The starting design is a 64-residue minibinder directed at the UPF0260 protein amb0519. Every structure and every effect on binding described here is computed, and none is measured.

Target sequence: MSASSSANTTKADSEAEGPPFWRTTPLSAMTREQWESLCDGCGRCCLHKLEDADTGEIHYTNVACRLLNLHTCGCKSYAKRWDSVPDCVELSPVVLAGIKWLPSTCAYRVLSEGKVLQWWHPLVSGDPESVHRAGISVRGKVIAESRADLLDYHVVTWPE

Starting design: QPPPPRYLLITRRKDGRVEAVVADADSPEGKRLKRRLRRRARRNGMTFRAYIVLGDIDPKYLLQ

Predicted structure:
């Protein structure tokens, strides 16, 4: 009796429709629409972070940026985010090389490392809720800035 | 242009009281303050942590 059958074929691997753009298009050649669609909506990059001043080690906190909707895990004012958060990072292929704090699950990091998108990524699953059901997003795991104490009390390890 | 990086310098006293200071991490004054607070903590048996704050959080949430 076999209990360990695995279904390892993904919709992203279908040859009938051609390879999906995230497998064939270099990050630097993506359209704005393709680039923006890589975001899985996890919200992890919108957590406040501390860098150890001596070692450079990055520590995530469970304190969310003031613009993050804590349920949808999306930015409340994405188009105007720099009006409220002037140092919000705009990811680009050039900037990616210099960023050490992207979570290991972030599509921009995964693709820049030559890896494939996971099954729970909305582009693969076709469902924007899959990132939340897989336990990847910050939903239910974070607090608003206004509820925070001193940030180092809020350091967590799960976003890594 | 992003705002200049800030230190968050935290000293925990033996009685549990916490002192937090924010300073400009690119300035000589901030770097001297970090060194001075670290030495003071070591001399007095207190713990000291120094962070660079990544991003723009309102200072009132750093100094509670």
């Amino acid at each position: 009796m076999s209990a360990s059958s695995s279904a390892n074929t993904t919709k992203a691997d279908s040859e009938a429709e051609g390879p999906p753009f995230w497998r064939t298009t270099p990050l630097s050649a993506m359209t704005r629409e393709q680039w923006e669609s890589l975001c899985d909506g996890c919200g992890r990059c919108c957590l406040h972070k501390l860098e150890d001043a001596d070692t450079g080690e990055i520590h995530y906190t469970n304190v969310a940026c003031r613009l993050l909707n804590l349920h949808t895990c999306g930015c409340k004012s994405y188009a105007k985010r720099w009006d409220s958060v002037p140092d919000c990072v705009e990811l680009s292929p050039v900037v990616l090389a210099g960023i050490k704090w992207l979570p290991s699950t972030c599509a921009y990091r995964v693709l820049s490392e030559g890896k494939v998108l996971q099954w729970w990524h909305p582009l693969v699953s076709g469902d924007p809720e899959s990132v939340h059901r897989a336990g990847i997003s910050v939903r239910g795991k974070v607090i608003a800035e206004s509820r925070a104490d001193l940030l180092d009390y809020h350091v967590v390890t799960w976003p890594e | 242009q992003p705002p200049p990086p800030r230190y968050l310098l935290i000293t925990r006293r033996k009685d549990g009281r916490v002192e937090a200071v924010v300073a400009d991490a690119d300035s000589p004054e901030g770097k001297r303050l970090k060194r001075r607070l670290r030495r003071r903590a070591r001399r007095n048996g207190m713990t000291f942590r120094a962070y660079i704050v990544l991003g723009d959080i309102d200072p009132k949430y750093l100094l509670q």

The binder's third strand pairs with a target strand, its A50, I52 and L54 making backbone hydrogen bonds to the target's A53, E51 and K49. Binder residues L8, I10, I57 and L62 cover the target's L150 and L151, while K34 and R38, on the binder's helix, form salt bridges with the target's D54.

## Design 1: D56S and Y61L

The first design combines D56S and Y61L, and is predicted to bind about as tightly as the starting design. S56 trades a backbone hydrogen bond to the target's R66 for contact with D87. L61 gains a backbone bond to the target's L151, but the binder's L54 loses its strand pairing, so gains and losses may cancel.

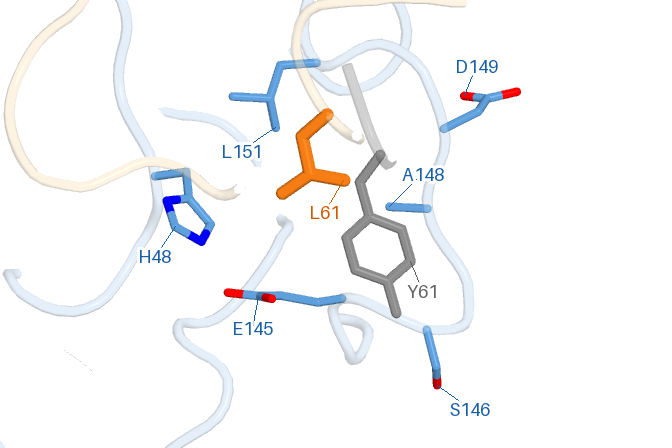
Y61L near the target's E145, A148 and L151, with the old side chain gray, the new one orange and target residues blue. These views use one predicted model apiece and draw its polar contacts as dashes; the text counts only contacts that most of the models share.

## Design 2: D56S

D56S alone is predicted to preserve affinity. Serine keeps the backbone bond to the target's R66 and adds hydrogen bonds to D87. A neutral hydroxyl should suit this acidic neighbor better than aspartate does, yet no clear benefit follows.

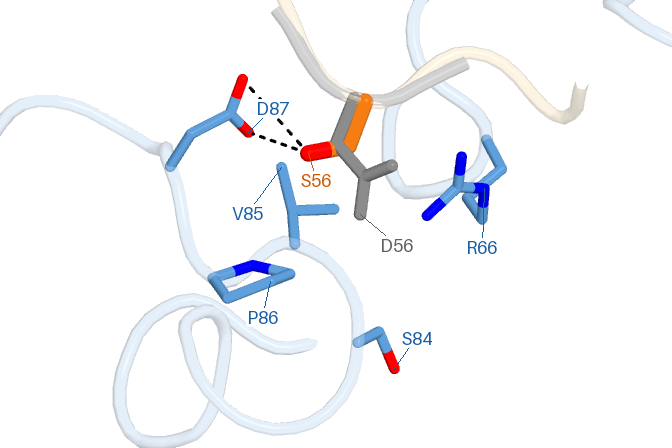
D56S beside the target's R66, P86 and D87.

## Design 3: L8K, A20G and Y61E

Together, L8K, A20G and Y61E make the predicted interaction far weaker. K8 hydrogen-bonds to the backbone of the target's L150 where leucine packed against it, and G20 only grazes it. E61 leaves the target's E145 and S146, and the binder's I10 and L62 lose their leucine contacts. Placing charges around a hydrophobic patch is a plausible cause.

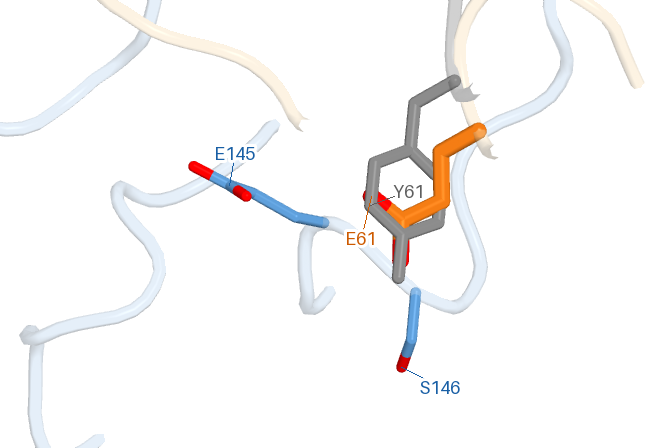
Y61E with the target's E145 and S146.

## Design 4: R38F

With R38F, the modelled binder is about as tight as the starting design. The salt bridge to the target's D54 disappears and phenylalanine finds no lasting partner, suggesting that this charge pair contributes little.

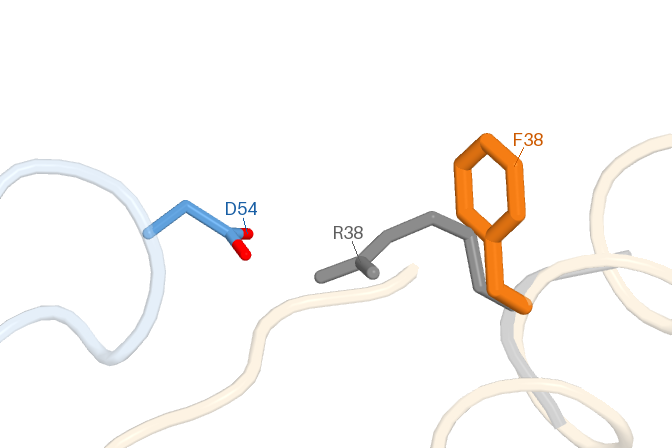
R38F and the target's D54.

## Design 5: Y51F, D56S and Y61R

Y51F, D56S and Y61R are expected to leave affinity essentially unchanged. F51 lies against more of the target strand, and the binder's R49 gains a salt bridge to the target's D52. These gains may offset the loosened loop, where S56 loses the bond to the target's R66 and R61 has no steady contact.

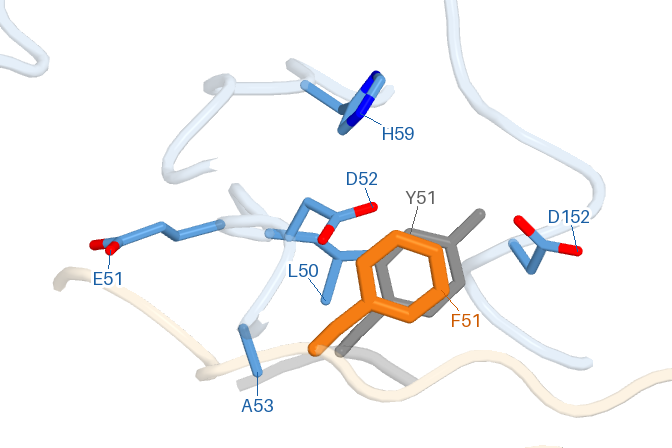
Y51F among the target's L50, E51, D52, H59 and D152.

## Design 6: P3A

P3A makes the predicted interaction neither stronger nor weaker. Proline rests against the target's D87, whereas alanine, which has a free backbone NH, hydrogen-bonds to it. Either arrangement seems acceptable.

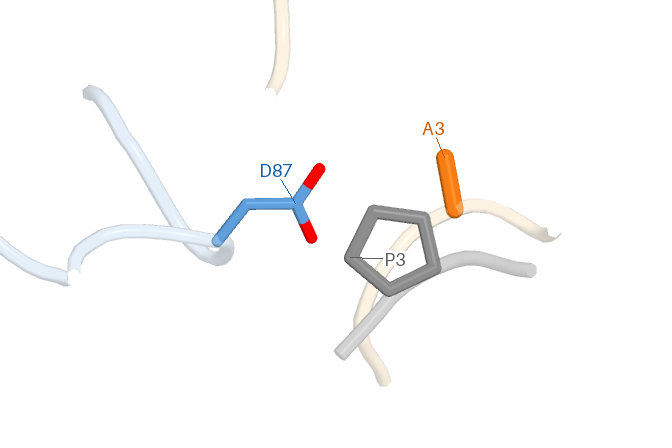
P3A next to the target's D87.

## Design 7: A50L and L62I

The design carrying A50L and L62I is computed to bind about as well as the starting design. Leucine adds packing against the target's A53, and I62 adds a backbone bond to L151. Meanwhile the binder's Y7 leaves the target's A53 and K34 loses its salt bridge, so the contacts are largely redistributed.

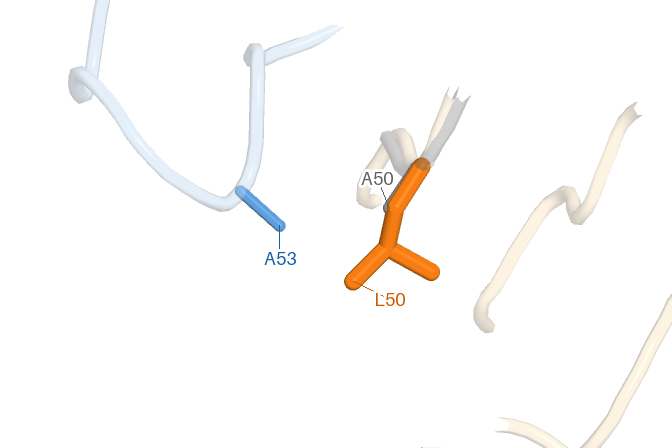
A50L against the target's A53.

## Design 8: P2H and R38M

P2H with R38M is predicted to maintain affinity. H2 reaches the target's D87, which proline only brushed, and hydrogen-bonds to the backbone of P86. M38 gives up the bridge to the target's D54, again without evident cost.

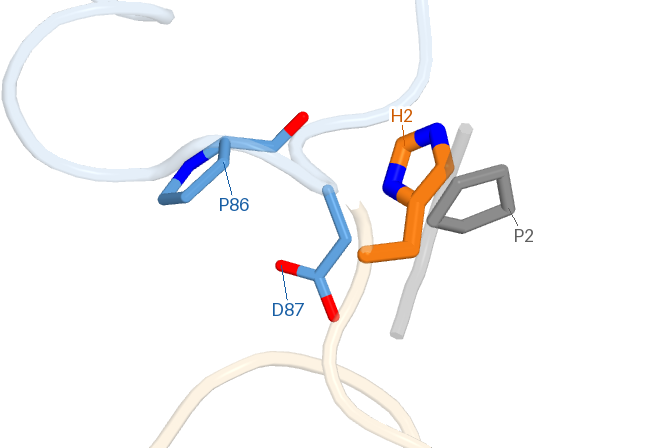
P2H near the target's P86 and D87.

## Design 9: A50L and L54F

A50L and L54F together weaken the predicted interaction. The binder's L50 behaves as in design 7, which casts suspicion on F54. The ring still touches the target's E51 but loses both packing and backbone pairing with K49, perhaps because it fits poorly at the strand's end.

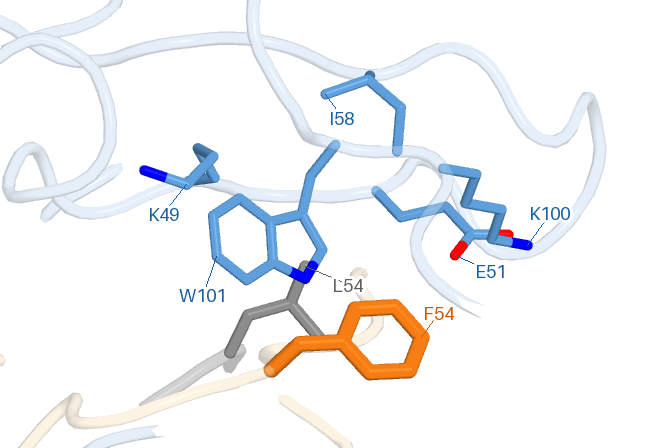
L54F with the target's K49, E51 and W101.

## Design 10: I52K and Y61F

Combining I52K and Y61F gives a looser predicted binder. K52 retains isoleucine's contacts with the target's E51 and A53, and F61 spreads onto H48, A148 and L151. However, the binder's L54 and D56 lose their backbone bonds to the target's K49 and R66. That may outweigh the added packing, though neither substitution is isolated.

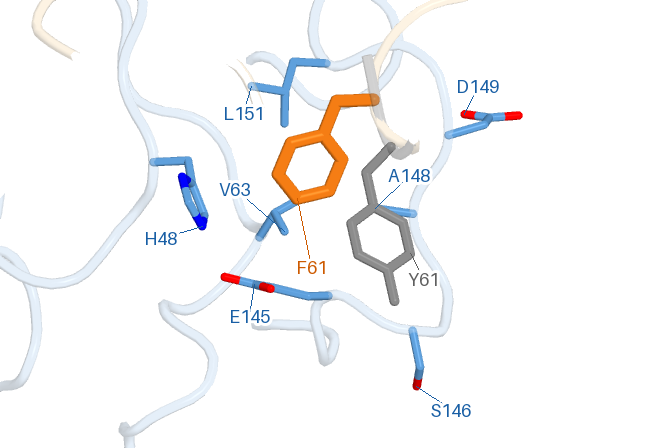
Y61F among the target's H48, V63, E145, A148 and L151.

## Design 11: R38W, A50I and I52G

R38W, A50I and I52G are predicted to reduce affinity sharply. The complex cannot be modelled reliably, so the new contacts are unknown. Other substitutions at 38 and 50 are tolerated, making glycine a reasonable suspect: it removes the side chain lying on the target's E51 and A53 and tends to destabilize strands.

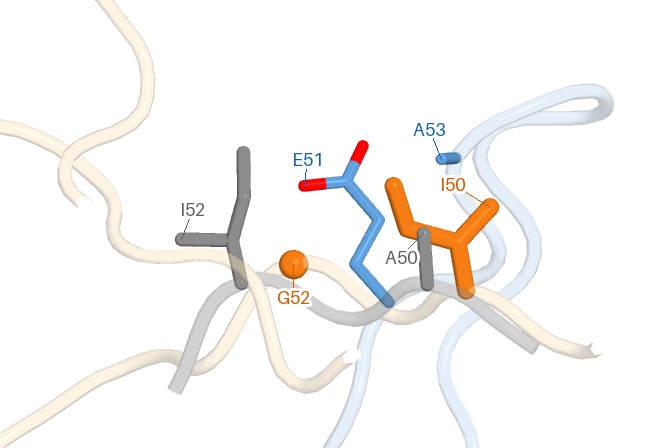
I52G and A50I with the target's E51 and A53.

## Design 12: A50L, L54Q and D56S

Relative to the starting design, A50L, L54Q and D56S make the predicted interaction stronger. The binder's L50 packs against the target's A53. Q54 abandons the target's K49 and E51 to hydrogen-bond with D87, while S56 bonds to R66 and D87 and touches P86. Neutral polar groups appear to suit this target loop, although L54Q is never tested alone. All three substitutions are carried forward in what is now the best design so far.

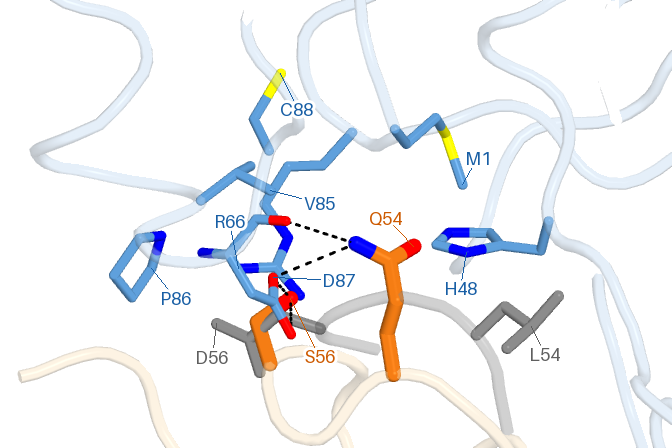
D56S and L54Q at the target's R66, P86 and D87.

## Design 13: I10A

With I10A, the modelled binder is looser than the best design so far. Alanine cannot reach the target's L150 and D152 as isoleucine did, and the binder's L8 also slips off L150. A new salt bridge from the binder's R13 to the target's D152 apparently does not replace this packing.

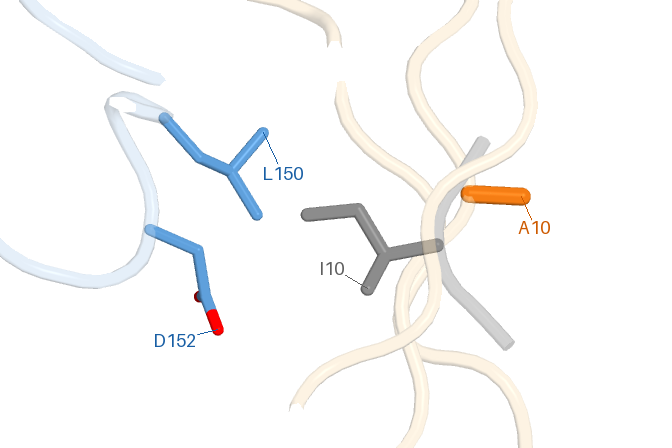
I10A with the target's L150 and D152.

## Design 14: Y61L

Y61L is predicted to enhance affinity over the best design so far, and is retained. Tyrosine lay against the target's E145 and S146; leucine keeps E145, packs against A148 and L151, and makes a backbone bond to L151. The binder's I57 and L62 give up some packing. Since Y61L brought no gain in design 1, its value probably depends on the surrounding loop, here already carrying Q54.

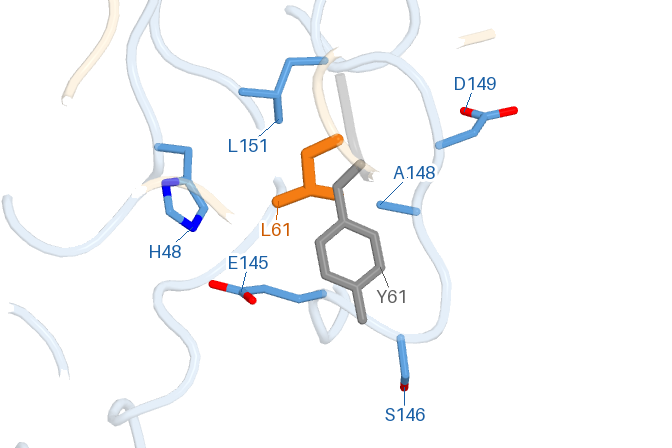
Y61L beside the target's E145, A148 and L151.

## Design 15: L8H, L50K and L61K

L8H, L50K and L61K make the predicted interaction far weaker than that of design 14, and no trustworthy pose emerges. The replaced leucines packed against the target's L150, A53 and L151, respectively. Polar or charged groups presumably cover these surfaces poorly, but their individual effects cannot be separated.

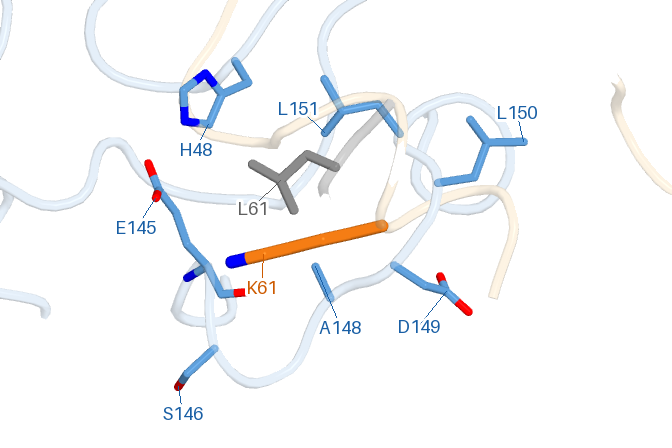
L61K, laid onto the earlier design's pose, near the target's E145, A148 and L151.

## Design 16: I10R

I10R yields a much looser predicted binder than the best design so far. Arginine forms a salt bridge with the target's D152, but the binder's R49 loses its own, and positions 8, 10 and 20 all stop packing against the target's L150. Taken with I10A, this suggests that position 10 needs hydrophobic bulk.

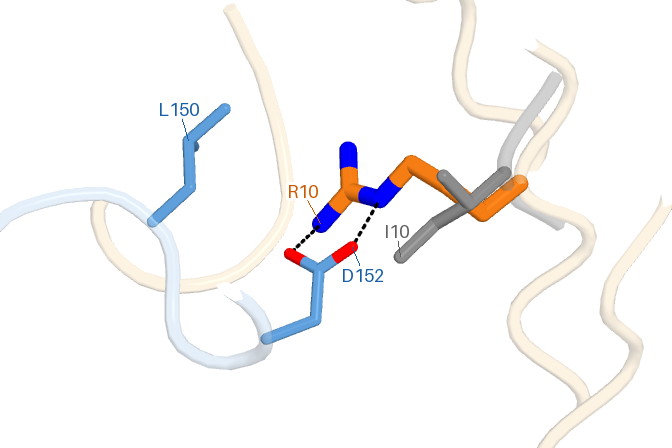
I10R with the target's L150 and D152.

## Design 17: V18P and Y51F

V18P with Y51F is predicted to lower affinity greatly. P18 gains contact with the target's L150, while F51 loses tyrosine's hydrogen bond to D152, and the binder's Q54 loses its bond to the backbone of the target's D87. Y51F was tolerated in design 5, so proline may be disturbing the binder's second strand, although the contacts do not establish this.

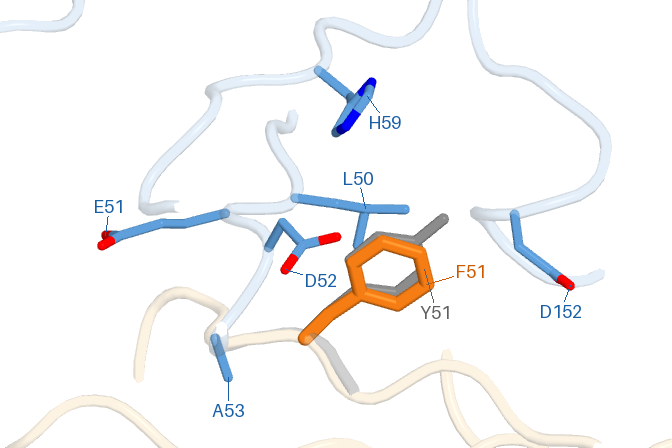
Y51F among the target's L50, E51, D52 and D152.

## Design 18: R12Y and P59E

R12Y and P59E strengthen the predicted interaction relative to the best design so far, and both are kept. R12 had only fleeting contact with the target's D152 and Y153, whereas Y12 hydrogen-bonds to D152. The binder's Q54 loses a bond to the target's D87. Position 59 has no steady contact before or after, so tyrosine is the more visible explanation, but an indirect effect of E59 remains possible.

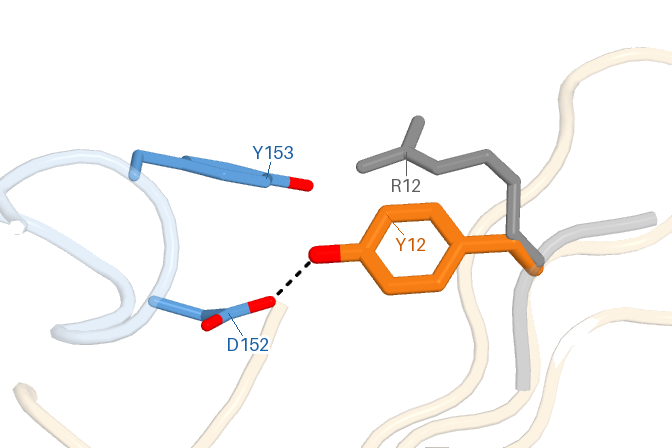
R12Y near the target's D152 and Y153.

## Design 19: I52M, L61Y and L63T

With I52M, L61Y and L63T, the computed binding is looser than in design 18. M52 keeps its backbone bond to the target's E51 but no longer packs against it. Y61 retains the target's L151 while exchanging E145 for H48, and T63 gains a backbone bond to L150. The binder's P2 and P3 also leave the target. Lost packing may explain the decline, but no single substitution can be blamed.

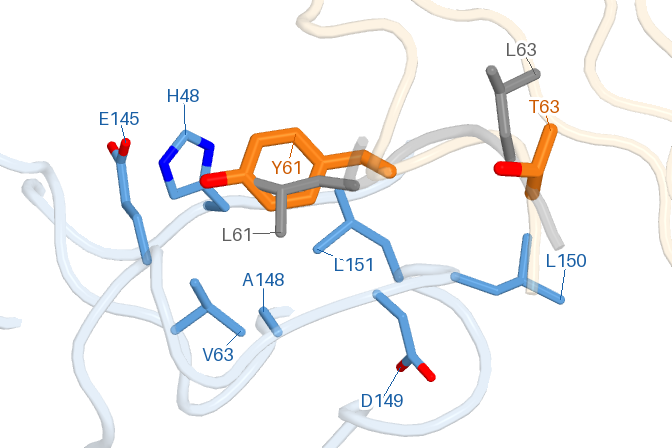
L61Y and L63T along the target's H48, A148, L150 and L151.

## What the target asks of a binder

The best design overall is design 18, which carries R12Y, A50L, L54Q, D56S, P59E and Y61L and is predicted to bind far more tightly than the starting design.

Final sequence: QPPPPRYLLITYRKDGRVEAVVADADSPEGKRLKRRLRRRARRNGMTFRLYIVQGSIDEKLLLQ

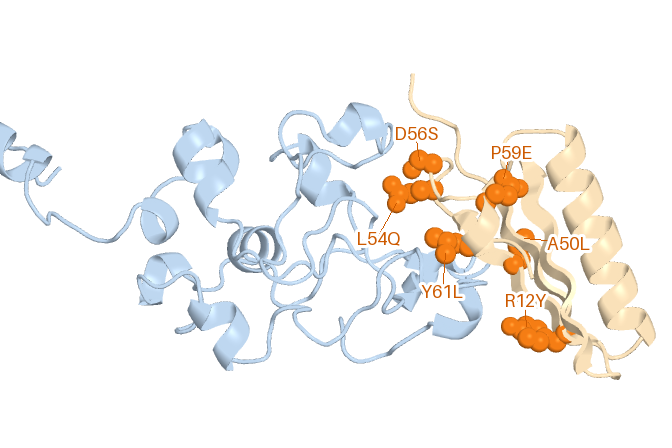
The final complex, with the target pale blue, the binder pale orange and side chains that differ from the start as orange spheres.

The predictions favor a binder whose positions 50 and 52 pair through the backbone with the target's A53 and E51, with leucine and isoleucine packing alongside. They favor aliphatic side chains at binder positions 8, 10 and 61 to cover the target's L150 and L151, with the clearest evidence for I10 and, in the final loop context, L61.

Around these contacts, the preferred designs offer neutral hydrogen-bonding groups to the target's acidic residues: Q54 and S56 together at D87, and Y12 and Y51 at D152. The salt bridge from binder position 38 appears dispensable, and position 3 accepts proline or alanine.

The predictions argue against shrinking or charging position 10, even when a salt bridge results. On the less certain evidence of combined substitutions, they also disfavor polar replacements at position 8, phenylalanine at 54, and glycine or proline introduced into the binder's strands.